# Designing a Minibinder Against PilT

A tryptophan in a loop, flanked by acidic residues, marks one edge of the binding site on the twitching motility protein PilT from Candidatus Thermoplasmatota. Beside it lie helices bearing leucines and arginines, which a 94-residue helical minibinder is modelled to cover.

Target sequence: MSRMINHTSPIVGGLVKVVLDTNALLAPFSRGIWLEDELQRVLGGVEIYVPSSVLEELRRLSGGMPEARAALLLASRYRTVEVSGRGDEGVLEAASRLGAVLVTNDARLRAEARRRGIRVAFLRTMSRLEVEG

Starting binder: MSEAIERLKKLLRRFADRVDALFKAFKKSAKTEEERERYWRIFQSVFFRVAEHIDIEEFMKMNEEEAEREADMLFRLFREFIREFRRRSDEEEQ

The two are predicted to dock like this:
């Protein structure tokens, strides 16, 4: 008995891969969104990845920003994806390589992701995510 | 990945694993979407409170034994703050 097993992307454990940018990791502490709950609502089960460039940025911010320290502790629970690009390019690199949904609210990054065919999850309101693409 | 980020992730592994276990236990016990959202808001508040007790650069200078003891203390604080925030939440509902 043959099954359809190829719907353009393999599903590992039925989980959607997502990539977080820096501001997505800060949002739980500045906007009150519980990111994992919202991701579950809009995407179902997810595998959460943080680009190495984002962790470096949070580390640099952690000396002067309590939110960045909290974001690092939160991110310690997630998988890390090694990237060579810095800033937005590292985030786009990770999302493209993983075939992941990019979580960001930065308008320039959303537009670039769209041009590259990367789906985006973004804050439609203060605390609610919506997916485009 | 930079050596510094890889080391930070290694040193925080015990903390992350224990927080994951606690989080999964609370998700399993939540019976409504409202309860899940309340637990998640409490967890976010507690991450912020625990963050006041770590200096990332000093933590990264610790040897593994020192870092494990520090990670264990951070988790004990995490649990204490969870209990505190739950207590306050219960009082506000009354």
């Amino acid at each position: 008995m043959s099954r359809m097993i190829n719907h353009t992307s393999p599903i590992v454990g039925g989980l959607v891969k997502v990539v977080l940018d820096t501001n997505a990791l800060l949002a739980p502490f500045s906007r009150g969104i519980w990111l994992e709950d919202e991701l579950q609502r809009v995407l179902g089960g997810v595998e959460i990845y943080v680009p190495s460039s984002v962790l470096e940025e949070l580390r640099r911010l952690s000396g002067g920003m309590p939110e960045a320290r909290a974001a690092l502790l939160l991110a310690s629970r997630y998988r890390t994806v090694e990237v060579s690009g810095r800033g937005d390019e590292g985030v786009l690199e990770a999302a493209s390589r993983l075939g992941a949904v990019l979580v960001t609210n930065d308008a320039r990054l959303r537009a670039e992701a769209r041009r590259r065919g990367i789906r985006v999850a973004f804050l439609r309101t203060m605390s609610r995510l919506e997916v485009e693409g | 990945m930079s050596e510094a980020i890889e080391r930070l992730k290694k040193l925080l592994r015990r903390f992350a694993d224990r927080v994951d276990a606690l989080f999964k236990a609370f998700k399993k016990s939540a019976k409504t979407e409202e309860e899940r959202e309340r637990y998640w808001r409490i967890f976010q508040s507690v991450f912020f409170r625990v963050a006041e007790h770590i200096d990332i650069e000093e933590f990264m200078k610790m040897n593994e034994e020192e870092a494990e003891r520090e990670a264990d203390m951070l988790f004990r604080l995490f649990r204490e703050f969870i209990r505190e925030f739950r207590r306050r939440s219960d009082e506000e509902e009354q």

All structures and outcomes here come from computation, and no affinity has been measured. Each round mutates the best binder so far, called the parent sequence.

## Round 1: L12V

In terms of predicted binding, L12V is a step backward from the parent sequence. Leu12, on the binder's first helix, rests against the target's Leu73 and Ser76, whereas valine reaches only Leu73. The shorter side chain probably fills this space less well, and several packing contacts elsewhere also lapse. Leucine stays.

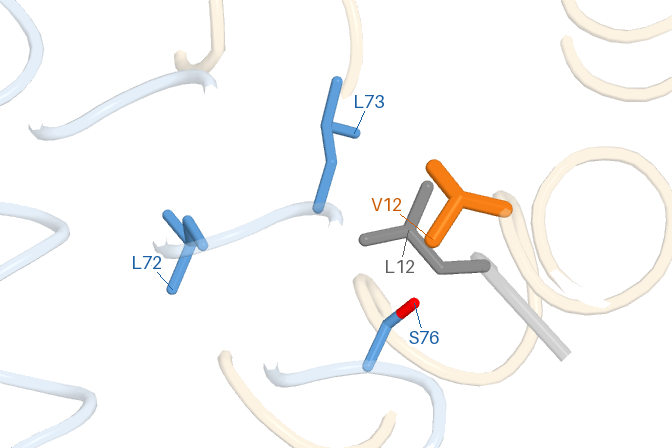
L12V near the target's Leu72, Leu73 and Ser76, with the old side chain in gray, the new one in orange and target residues in blue. Only one of the repeated predictions is pictured each time, with dashes for its possible hydrogen bonds; the text follows the consensus of the predictions, so the two can differ.

## Round 2: E33H

In simulations of the complex, the E33H variant is predicted to bind more favorably than the parent sequence. Glu33, on the binder's second helix, sits close to the target's Asp37, so histidine plausibly helps by relieving charge repulsion. It only grazes the target's Arg128, while the binder's Trp40 gains a hydrogen bond to the backbone of target Ile33. E33H is carried forward.

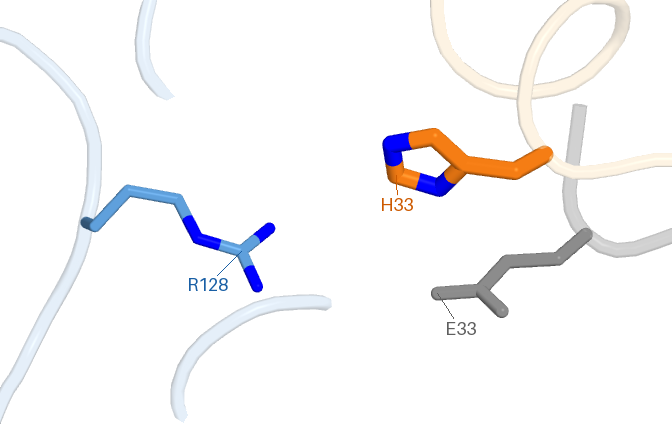
E33H beside the target's Arg128.

## Round 3: K24D

For the K24D variant, the computed strength of binding grows. Neither lysine nor aspartate at this first-helix position touches the target steadily, so the contacts do not explain the gain. K24D joins the parent sequence.

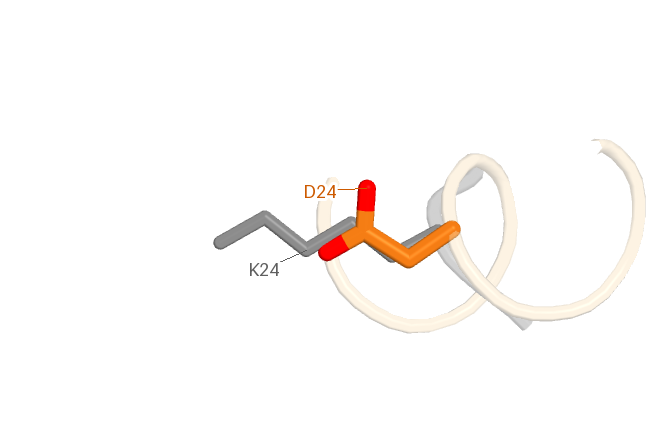
K24D, with no target residue close enough to be drawn.

## Round 4: L12Q, F23W and E37R

Together, L12Q, F23W and E37R are neither a gain nor a loss in predicted binding. Gln12 gives up leucine's packing and merely brushes the target's Ser76 and Tyr78. Position 23 moves from target Leu74 and Arg77 to Trp34. The binder's Arg37, replacing a glutamate that hardly met the target, lies against Trp34 and forms a salt bridge with target Asp37. Gains may offset losses in a pose that also shifts, and none of the three is kept.

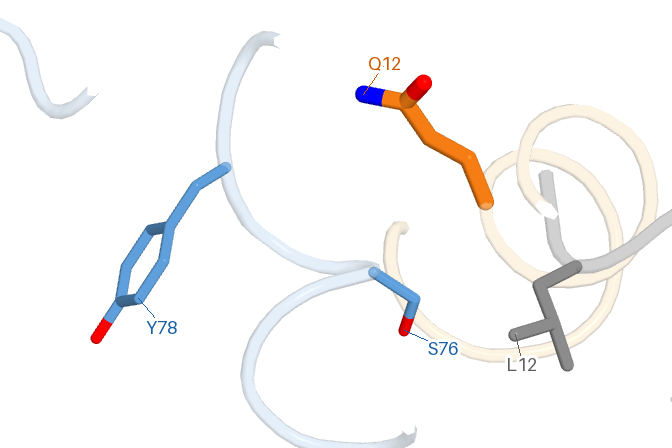
L12Q near the target's Ser76 and Tyr78, with the old binder laid onto the new pose.

## Round 5: I5E

The I5E variant is modelled to bind less favorably than the parent sequence. Ile5, early in the first helix, packs against the target's Leu55 and Glu56. Glutamate gains a salt bridge to target Arg59, but that apparently cannot repay the lost packing and the negative charge placed beside Glu56. Isoleucine is retained.

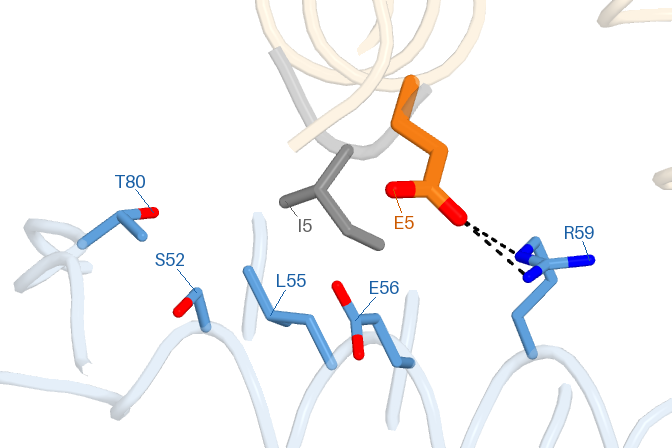
I5E among the target's Ser52, Leu55, Glu56, Arg59 and Thr80.

## Round 6: K9F, A16L and F43S

With K9F, A16L and F43S, predicted binding strength shrinks sharply, and no reliable pose emerges. In the parent sequence, Lys9 hydrogen-bonds to the target's Thr80 and Tyr78 backbone, Ala16 fits against Ser76 and Arg77, and Phe43 meets Trp34. Phenylalanine cannot make lysine's side-chain bonds, leucine may crowd alanine's space, and serine offers no ring. Any of these could contribute, and all are discarded.

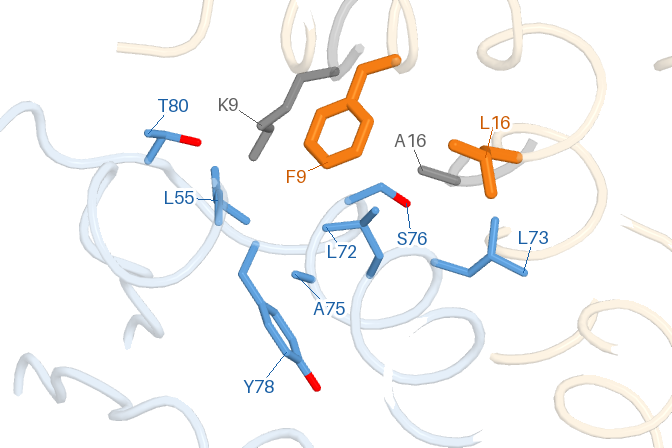
K9F and A16L facing the target's Leu55, Leu72, Leu73, Ser76, Tyr78 and Thr80.

## Round 7: I56V

I56V is neither an advance nor a setback for computed binding. Ile56, on the binder's third helix, packs against the target's Ser62 and Leu72, while valine only skims these and Arg59. Close packing here seems to matter little. The parent sequence stands.

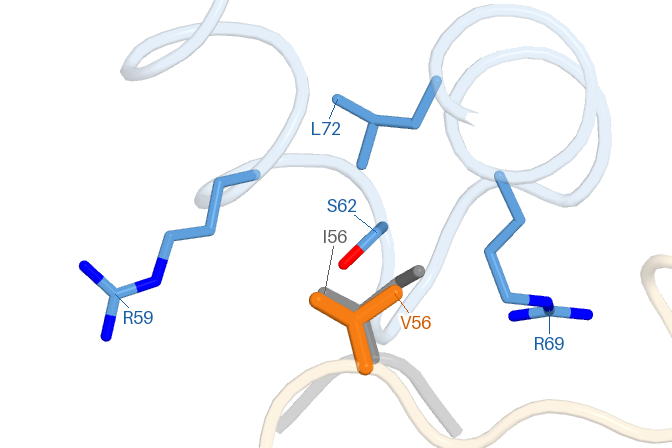
I56V near the target's Arg59, Ser62, Arg69 and Leu72.

## Round 8: K27L, E57K and M60F

In simulation, the variant with K27L, E57K and M60F is predicted to bind far less favorably. Leu27 keeps lysine's contact with the target's Trp34 but loses its salt bridge to Glu36. On the third helix, Phe60 lies against target Arg59 as methionine did, while Lys57 forfeits glutamate's salt bridge to that arginine. Two lost ion pairs are a possible cause, though neither is isolated. The set is dropped.

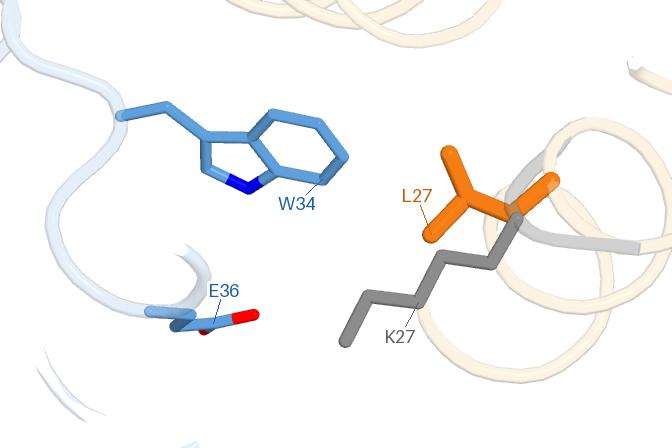
K27L beside the target's Trp34 and Glu36.

## Round 9: K27M, Q44M and A51G

With K27M, Q44M and A51G, the expected strength of binding grows. Gln44, on the second helix, hydrogen-bonds to the backbone of the target's Pro28 and Phe29. Methionine instead packs against both and reaches Leu74, a natural match for this nonpolar patch. Gly51 keeps the backbone hydrogen bond to target Arg69 but sheds alanine's packing on Arg69 and Ala70. Met27 loses the Glu36 salt bridge and scarcely meets Trp34, so that bridge appears dispensable. The credit cannot be divided, and all three are carried forward.

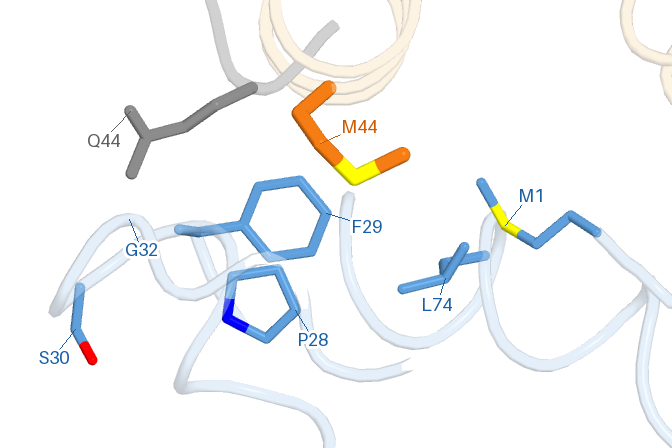
Q44M among the target's Pro28, Phe29, Ser30, Gly32 and Leu74.

## Round 10: M1N

For predicted binding, M1N is neither a gain nor a loss. The binder's terminal methionine grazes the target's Glu56, and asparagine makes a backbone hydrogen bond to it. Bonds at a presumably mobile chain end may be worth little. Met1 remains.

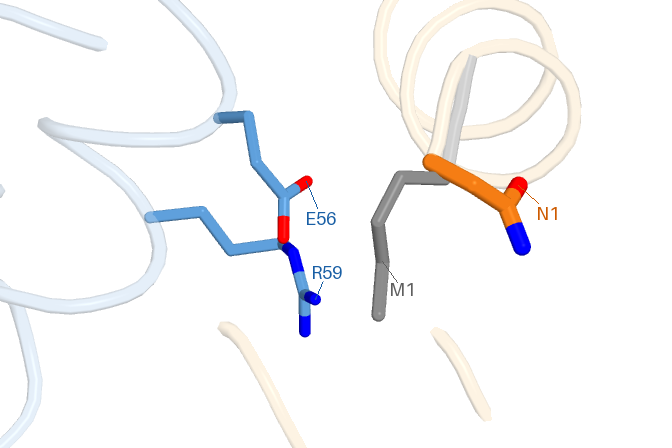
M1N near the target's Glu56 and Arg59.

## Round 11: I54Q

The I54Q variant is computed to bind far less favorably and finds no dependable pose. Ile54, in the loop between the second and third helices, packs against the target's Arg69. An arginine's hydrocarbon stem can support nonpolar contact, and a polar glutamine may weaken that contact or unsettle the loop itself. Isoleucine stays.

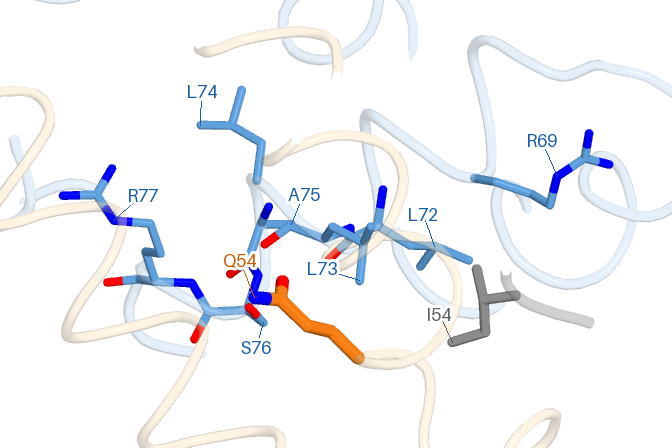
I54Q near the target's Arg69, Leu72 and Leu73, with the variant laid onto the earlier design's pose.

## Round 12: F15I

For the F15I variant, modelled binding strength shrinks. Phe15 extends from the first helix onto the target's Leu73, which isoleucine hardly reaches. New contacts elsewhere, including one from the binder's Ile54 to Leu73, apparently do not replace the ring. Phenylalanine is kept.

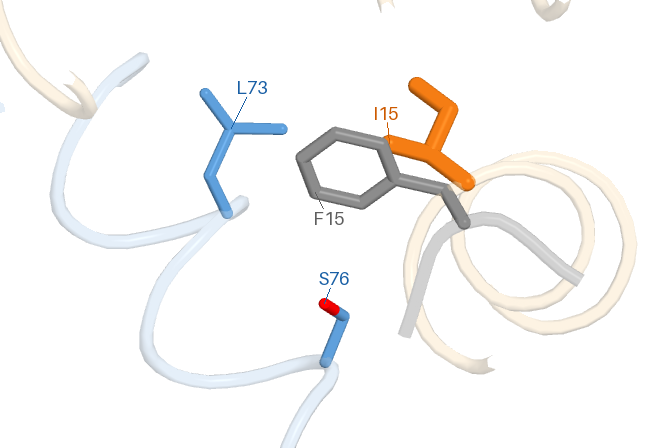
F15I facing the target's Leu73 and Ser76.

## Round 13: E6R, L8K and E57Y

Combined, E6R, L8K and E57Y are a long step backward in predicted binding, leaving no trustworthy pose. Arg6 removes an acid near the target's Glu82, which should in principle help. However, Lys8 puts a charge where leucine brushed target Leu72, and Tyr57 cannot form the salt bridge to Arg59. The cause is unresolved, and the parent sequence is unchanged.

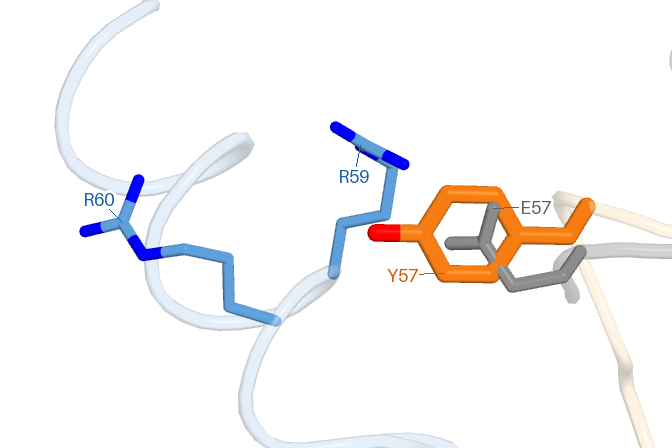
E57Y near the target's Arg59 and Arg60, with the variant laid onto the earlier design's pose.

## Round 14: M27Q

In simulations, the M27Q variant is predicted to bind about as favorably as the parent sequence. Both side chains make only glancing contact with the target's Trp34, which suggests that methionine's hydrophobicity adds little here. Met27 remains.

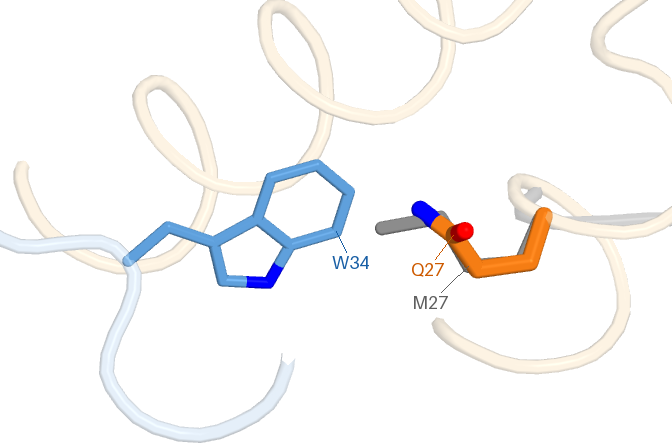
M27Q beside the target's Trp34.

## Round 15: I56L

For the I56L variant, the computed strength of binding persists. Leucine keeps isoleucine's current contact with the target's Arg59 but loses Ser62 and Leu72. The binder's Glu57 also loses its salt bridge to Arg59, so that bridge alone is unlikely to explain rounds 8 and 13. Ile56 is retained.

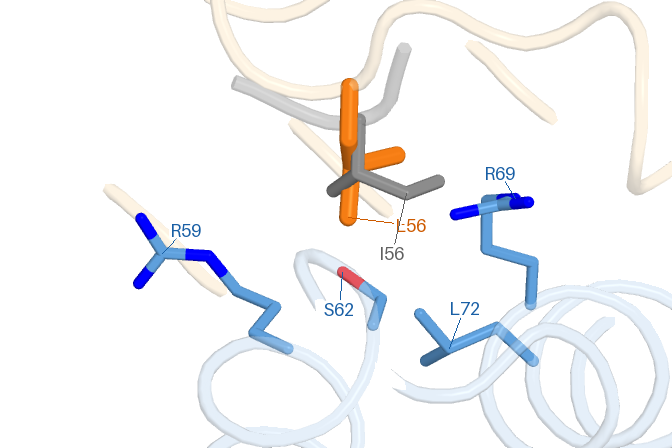
I56L near the target's Arg59, Ser62, Arg69 and Leu72.

## Round 16: K9E, D20N and F47L

As a set, K9E, D20N and F47L are a step backward in predicted binding. Glu9 still packs against the target's Leu55 and Thr80 but lacks lysine's hydrogen bond to Thr80. Asn20 touches target Arg77 without aspartate's salt bridge. Leu47 retains Phe29, Leu73 and Leu74 but falls short of Arg77. Two mutations thus loosen the hold on one arginine, a plausible but unisolated cause. None is adopted.

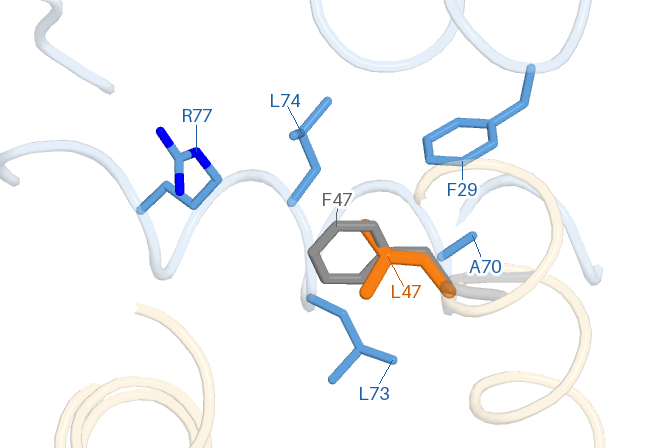
F47L among the target's Phe29, Ala70, Leu73, Leu74 and Arg77.

## Round 17: R36V

The R36V variant is modelled to bind far less favorably, with no credible pose. Arg36, on the second helix, only brushes the target's Trp34, so its contacts do not account for so large a loss. Valine's poor fit to helices may play a part. Arginine stays.

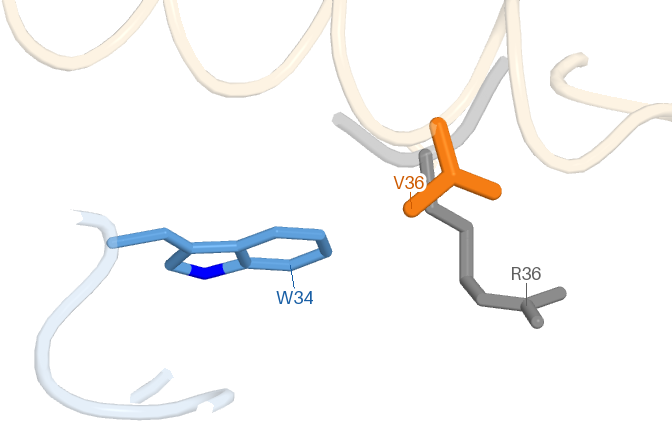
R36V near the target's Trp34, with the variant laid onto the earlier design's pose.

## Round 18: E37K, M44Q and E57P

With E37K, M44Q and E57P, expected binding strength shrinks. Lys37 has less contact with the target's Trp34 than glutamate had. Gln44 regains a hydrogen bond to the Pro28 backbone but loses Leu74, and Pro57 loses the Arg59 salt bridge. The result fits a preference for methionine at position 44 without establishing one. All three are discarded.

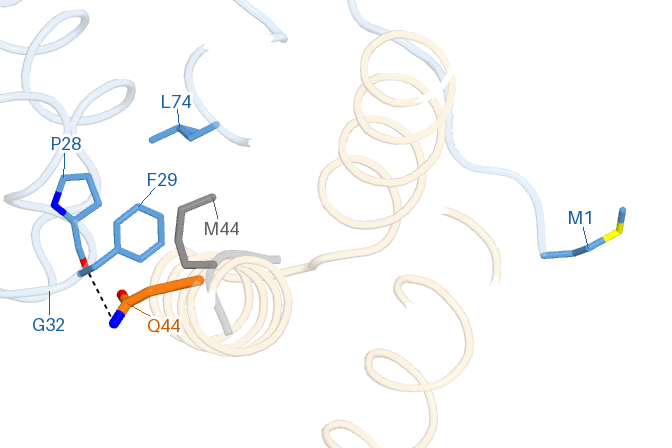
M44Q among the target's Pro28, Phe29, Gly32 and Leu74.

## What PilT Wants From a Binder

The best design comes from round 9 and carries K24D, K27M, E33H, Q44M and A51G. It is predicted to bind far better than the starting binder, with a confidently modelled interface.

Final binder: MSEAIERLKKLLRRFADRVDALFDAFMKSAKTHEERERYWRIFMSVFFRVGEHIDIEEFMKMNEEEAEREADMLFRLFREFIREFRRRSDEEEQ

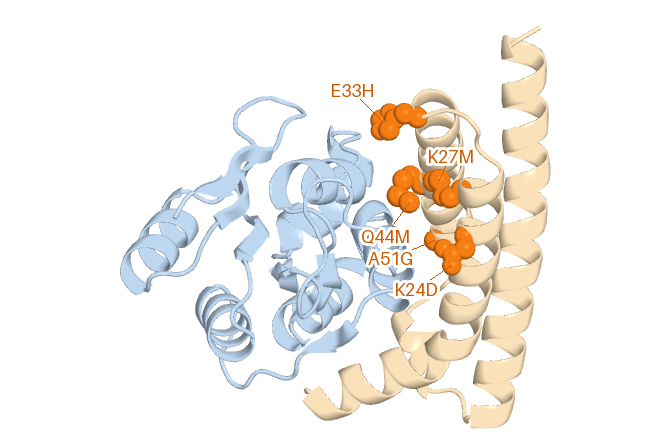
The final complex, with the target in pale blue, the binder in pale orange and side chains that differ from the start as orange spheres.

The predictions favor nonpolar side chains with enough reach: Ile5 against the target's Leu55, Leu12 and Phe15 against Leu73, and Ile54 against Arg69. Met44 and Phe47 cover the patch formed by target Phe29 and Leu74, although their support comes from combined mutations. The same caution applies to a small Ala16, to Lys9 bonded to target Thr80, and to Asp20 paired with target Arg77.

Around the target's Trp34, the favored design packs Trp40 and His33, the latter now hydrogen-bonded to target Asp37. Asp24 and Arg36 are also preferred, for reasons the contacts leave open, while positions 1, 27 and 56 tolerate modest changes. The predictions disfavor acids at positions 5 and 33, which face the target's own acids, smaller side chains over Leu73, and a polar replacement for Ile54.